A binder for this site has to handle both greasy and polar chemistry within a small area. The target, a DUF4440 domain-containing protein from Actinomycetes, presents nonpolar side chains beside charged ones, along with loops whose backbone groups can form hydrogen bonds. Covering the nonpolar surface is favorable, but burying a polar group without a partner carries a cost.

Target sequence: MTDLIFAEVVRHHEDLARWLGSEAEPGLLDTFRAMHRPEFSLVAIDGVRIDLPALAGALAGARNAVPGLKIGIEEFELLVRTDQVVVCRFLERHSVGSLRRVTAVLVPDPTARYGVRWLSVHETPVL

Starting minibinder, 64 residues: RRERRERFGALLFVLKRFFSDSKDPRVRELYRYAIRELRKLKDSDDETFEKFVESFRKMLSKLQ

Folding the sequences together gives this model.
Amino acid sequence: MTDLIFAEVVRHHEDLARWLGSEAEPGLLDTFRAMHRPEFSLVAIDGVRIDLPALAGALAGARNAVPGLKIGIEEFELLVRTDQVVVCRFLERHSVGSLRRVTAVLVPDPTARYGVRWLSVHETPVL
Amino acid sequence: RRERRERFGALLFVLKRFFSDSKDPRVRELYRYAIRELRKLKDSDDETFEKFVESFRKMLSKLQ
């Protein structure tokens, strides 16, 4: 279970980095969006809450906006795992020099590639 | 025009999300430059916007 959750976290951010950092296939964004629950939200480093439609809309215009962007995942921790919810924490390192401590809530879904979908992300900048 | 407006907003989103708090001072300088230039381009034509995007990409490539 932990290895599948970590695999999803890594793949999710690899997909995001490919979208933002290269001339990725257009369908990648649809795949990326589908990995989220419809009620997904993200709390950004400035405290702004971003729902899935807003995130997807912003990403639609951001294909290859940061050529060469890489995103690495470090210090992965599984905090909670039940039949109904997964909570994890990790460092998200960007090739452009920003670093985030992230708490993520995912929900089990057997139709998803690694058995989970994203419900919530809360980011704190690591200064 | 609609596509450019979407790309304008998307670039603002990306700059704020990935550049604004970078520990690399060169990236923070690029962020400040890009935000300043984007404010000027809100109502610009497509050619002017694309010239900015190309300039931004060149500056970014020098940081890699």

All structures here are computed, and every effect on binding is judged from those models rather than measured.

The binder's first helix lays A10 against target G61 and A62, F13 against I50, L55 and A58, F18 against L20, L69 and H94, and F19 against V66. Binder R17 forms salt bridges with target E92 and E123. The following loop runs past target V96 and G97, and the third helix approaches the target loop from N64 to P67. Each step changes the parent, the best design up to that point, beginning with this one.

Step 1, L63I, gives a predicted binder about as good as the parent. Neither side chain makes lasting contact with the target from this spot in the third helix, so moving a methyl branch plausibly matters little. The parent keeps L63.

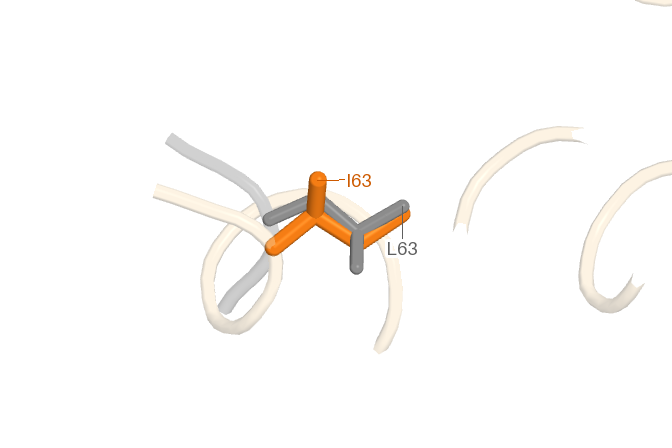
L63I, with no target residue near enough to draw; close-ups show the old side chain in gray, the new one in orange and target residues in blue. These views use one predicted model apiece and draw its polar contacts as dashes; the description keeps to bonds found in a majority of the models.

Step 2, A10S/S61A, yields a better predicted binder. Binder A10 only rested against target G61 and A62. Serine keeps those contacts, reaches A58 and hydrogen bonds to the backbone of A58 and G61. A small hydroxyl seems suited to the end of this target helix, where backbone groups are accessible. Binder position 61 has no consistent target contact before or after, which makes serine the likelier cause, although the changes are not separated. Both pass into the new parent.

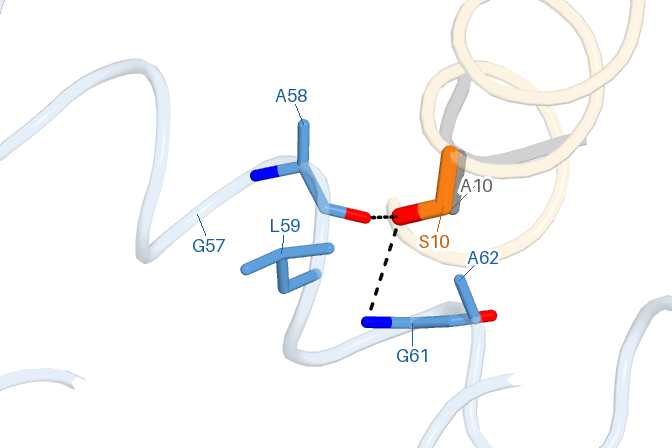
A10S beside target G57, A58, L59, G61 and A62.

Step 3, K23P, produces a poorer predicted binder. In the binder's loop, K23 makes a backbone-to-backbone hydrogen bond with target G97 and leans on L127. Proline still touches G97 but loses both interactions. Its lack of an amide hydrogen and its restricted backbone probably account for the missing bond. K23 stays.

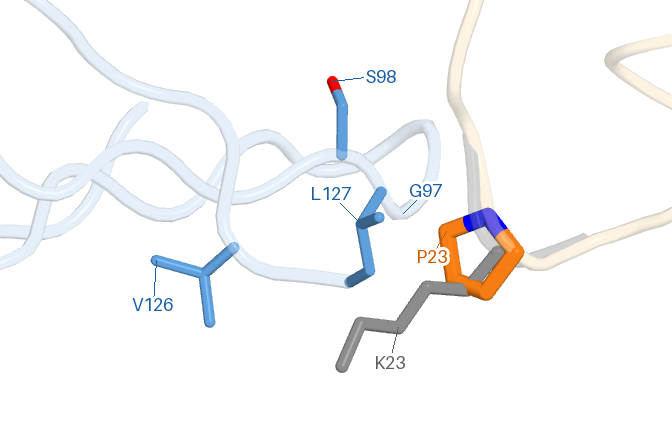
K23P with target G97, S98, V126 and L127.

In step 4, F19L makes the design a poorer predicted binder. The phenyl ring lay against target V66, whereas leucine only grazes V96. Binder F18 also loses its contact with target I71, and the bonding of binder S10 shifts from G61 to G57. Hydrophobicity alone appears insufficient at position 19, and the parent is retained.

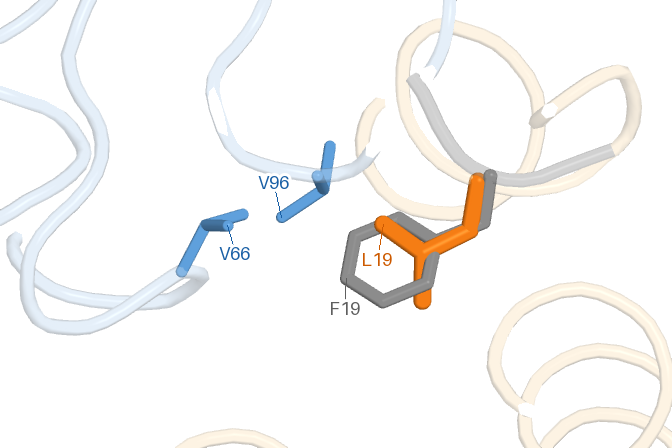
F19L near target V66 and V96.

With E6Y/F19Y, step 5 gives a much poorer predicted binder. Binder Y6 trades the glutamate's contacts at target A60 and G61 for A65 and a hydrogen bond to the N64 backbone. Y19 touches both V66 and V96, but binder F18, V27 and L60 lose their contacts with target I71, V96 and V66, respectively. The added bulk may unsettle the surrounding fit, though either tyrosine could be responsible. Neither is kept.

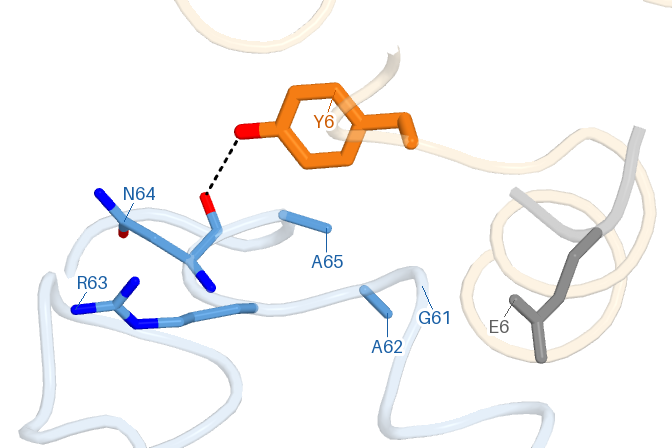
E6Y beside target G61 through A65, with the old binder laid onto the new pose.

Step 6 is S10M, and the result is a far poorer predicted binder. Methionine lies along target G57, A58 and G61, but gives up the contact with A62 and the serine's hydrogen bonds to the backbone. A long nonpolar chain seems a bad match for a close approach lined with polar backbone groups. S10 remains.

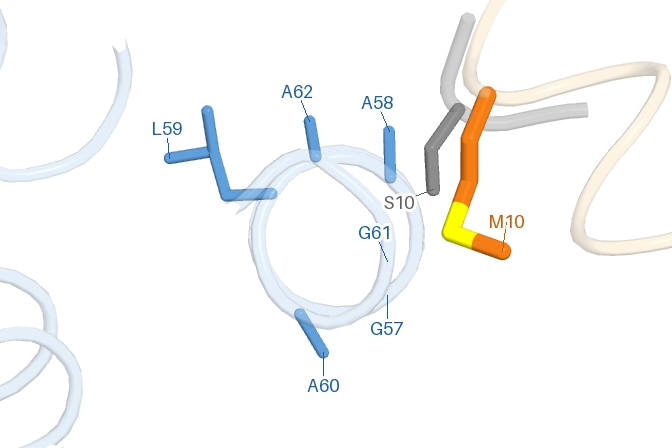
S10M against target G57 through A62.

The step 7 variant, S22H/R57Y, is a poorer predicted binder. In the binder's loop, histidine preserves the serine's hydrogen bond to the target V96 backbone and its contact with G97. In the third helix, tyrosine moves the arginine's hydrogen bond from the backbone of target N64 to that of A65 and spreads over A65, V66 and P67. Meanwhile binder F13, F18 and F19 lose target L55, I71 and V66, respectively. Those nonpolar losses may outweigh the gains, but cannot be assigned to one change. The parent stands.

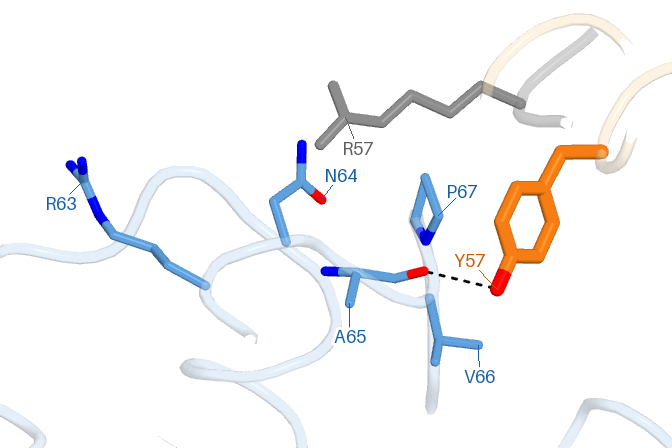
R57Y along the target loop from R63 to P67.

Step 8 combines S10T/R57Y and makes a much poorer predicted binder. Threonine touches target G61 and A62 but, despite its hydroxyl, forms none of the serine's backbone hydrogen bonds. Y57 again bonds to the A65 backbone, while the salt bridges from binder K16 to target D46 and from binder R17 to target E92 disappear. The drop exceeds that of step 7, which shares R57Y, hinting that threonine's extra methyl is hard to accommodate. Both changes are discarded.

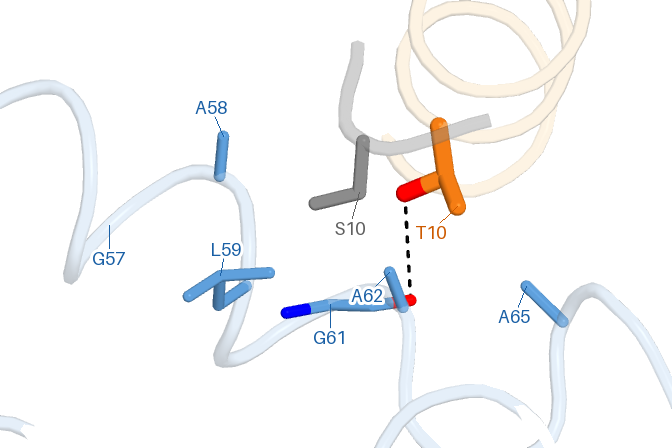
S10T among target G57, A58, L59, G61, A62 and A65.

F13I/F18M, in step 9, leaves the design a far poorer predicted binder. Binder I13 keeps target A58 but no longer reaches L55. M18 retains L69, H94 and the backbone bond to S98, yet loses L20 and I71. Binder S10 also loses its bonds to A58 and G61, bonding to G57 instead. The broad rings probably fill these hydrophobic surfaces more completely, although their separate contributions are unknown. Both phenylalanines stay.

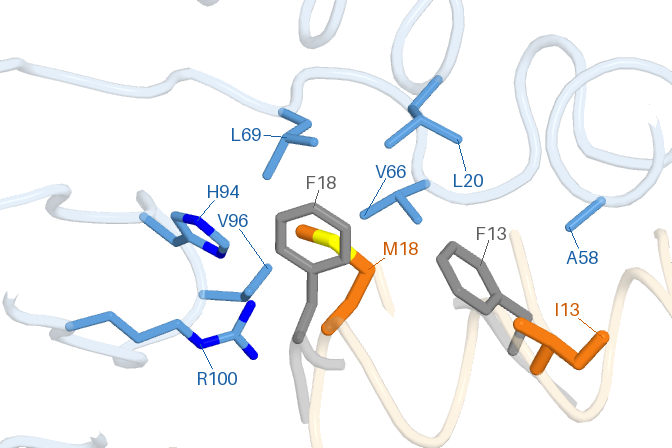
F13I/F18M with target L20, A58, V66, L69, H94, V96 and R100.

Step 10 introduces L11P/F19V, a much poorer predicted binder. Binder L11 only brushed target A65, and proline makes no lasting contact, but proline within a helix removes a backbone hydrogen bond and can bend it. That could explain why neighboring S10 loses its bonds to target A58 and G61. V19, for its part, loses target V66 and merely skims S98. Either change could do harm, and neither is carried forward.

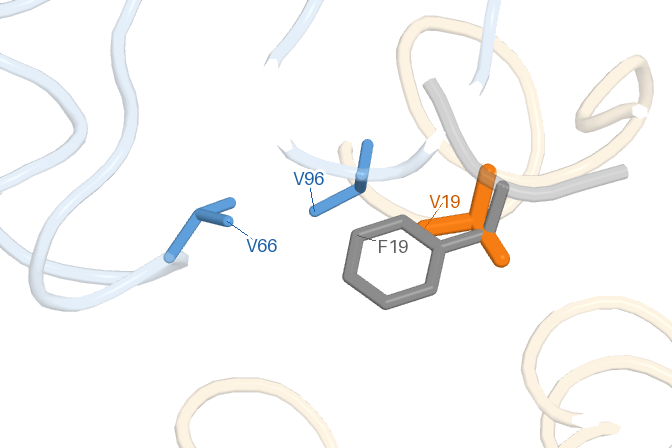
F19V near target V66 and V96.

Step 11, K16L, results in a poorer predicted binder. From the first helix, K16 forms a salt bridge with target D46. Leucine has only glancing contact with I45 and D46, so a charge pair is apparently given up for very little nonpolar burial. Binder F18 again loses target I71. The lysine is retained.

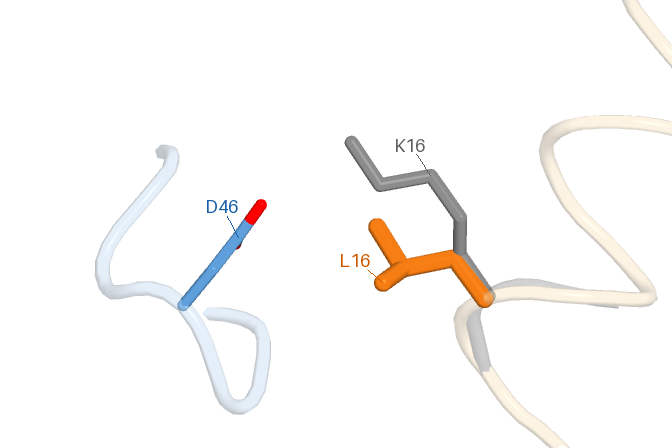
K16L opposite target D46.

In step 12, K16A/L60Y likewise gives a poorer predicted binder. Alanine cannot pair with target D46 and scarcely reaches R100. Binder Y60 extends the leucine's contact with target V66 to P67 and V96 and bonds to the P67 backbone, while binder R57 loses its contact with P67. Given step 11, the missing salt bridge may be enough to explain the decline, leaving the tyrosine's own effect uncertain. The parent is unchanged.

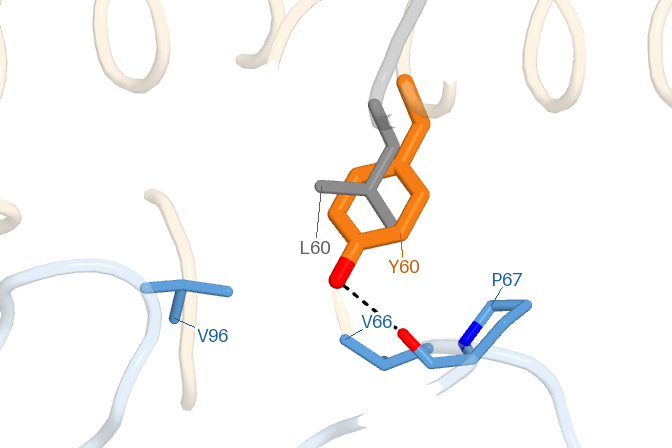
L60Y beside target V66, P67 and V96.

Step 13 makes the single change F19W, and the design becomes a far poorer predicted binder. Tryptophan touches both target V66 and V96, but binder F18 loses I71, V27 loses V96, and R57 loses its bond to the N64 backbone. The larger ring probably displaces its neighbors. Together with the leucine, tyrosine and valine variants, this suggests a space closely matched to phenylalanine, which stays.

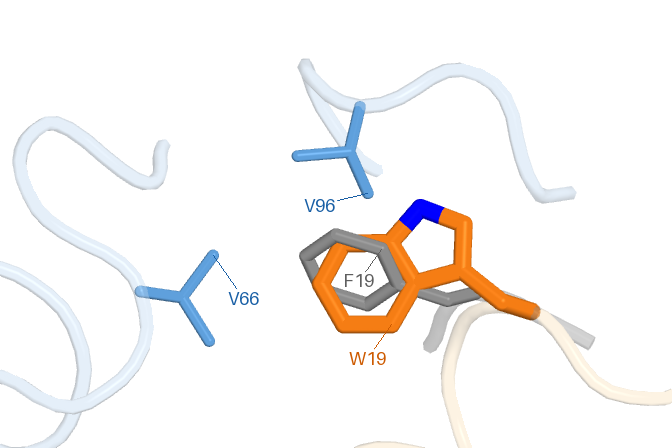
F19W near target V66 and V96.

L60A, in step 14, is a better predicted binder. Alanine nearly gives up the leucine's contact with target V66, but its neighbors gain: binder R57 now touches target A65, and binder Q64 adds hydrogen bonds to the L69 backbone and to S95. Removing bulk may let the end of the third helix settle more favorably against the target. This design becomes the parent.

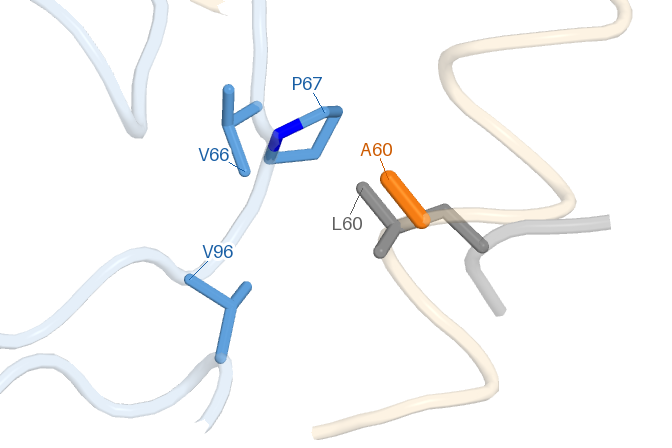
L60A beside target V66, P67 and V96.

Step 15, F13E/A61M, gives a much poorer predicted binder. Binder E13 keeps target A58 but loses I50 and L55, placing a charge by a hydrophobic patch. Binder R17 loses its salt bridges to target E92 and E123, and F18 loses I71. M61, like the alanine, makes only marginal contact with target P67, so the glutamate is the likelier cause, though it is not tested alone. Neither change is adopted.

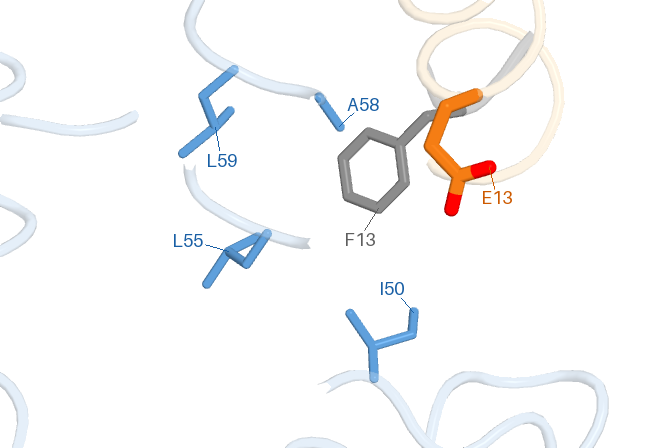
F13E facing target I50, L55, A58 and L59.

With Q64E, step 16 produces a poorer predicted binder. The binder's terminal glutamine hydrogen bonds to target S95 and the backbone of P67 and L69, and rests against S95 and V96. Glutamate loses all of this and touches only G68. It is similar in size but lacks the amide's hydrogen bond donor, which probably explains the loss. Q64 stays.

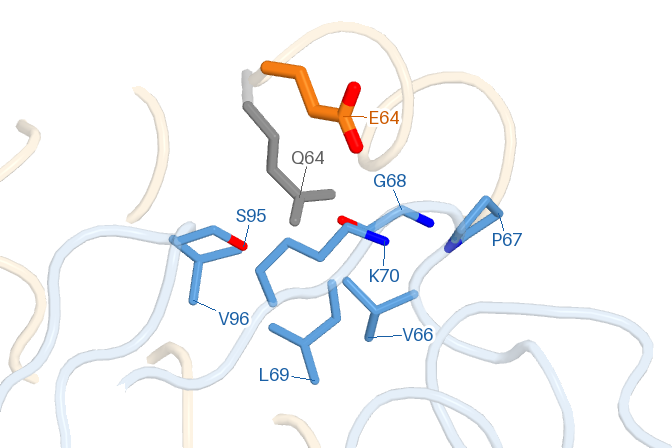
Q64E with target V66 through K70, S95 and V96.

The best design overall is the one from step 14, a better predicted binder than the start, with a confidently modelled interface. It carries A10S/L60A/S61A.

Final sequence: RRERRERFGSLLFVLKRFFSDSKDPRVRELYRYAIRELRKLKDSDDETFEKFVESFRKMAAKLQ

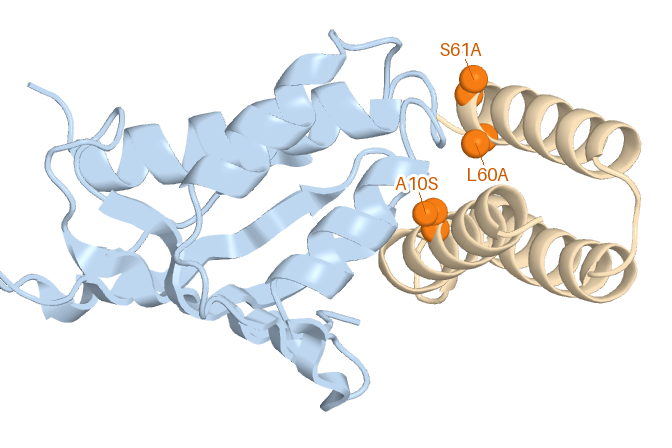
The final complex, with the target in pale blue, the binder in pale orange and the side chains that differ from the start as orange spheres.

For this target, the predictions favor a first helix that presents well-fitted phenyl rings: binder F13 against target I50, L55 and A58, F18 against L20, L69, I71 and H94, and F19 against V66 and V96. Around them they favor a small hydrogen bond donor, serine, at binder position 10 and a positive charge at 16 facing target D46. The salt bridges from binder R17 to target E92 and E123, and from binder D21 to target R100, persist in the final model, although neither binder residue is varied. The binder's loop does best with its backbone at position 23 free to bond with target G97. At the far end, the models prefer alanine at binder position 60 and glutamine at 64, with R57 retained beside the target's N64 to P67 loop.

The predictions disfavor extra bulk at binder position 10, either larger or smaller replacements for F19, loss of the charge at 16, proline at 23 and glutamate at 64. On the less direct evidence of paired changes, they also disfavor replacing F13 or F18, tyrosine at 57 and proline within the first helix. Throughout, a side chain's own contacts are an incomplete guide, because what its neighbors gain or lose appears to matter as well.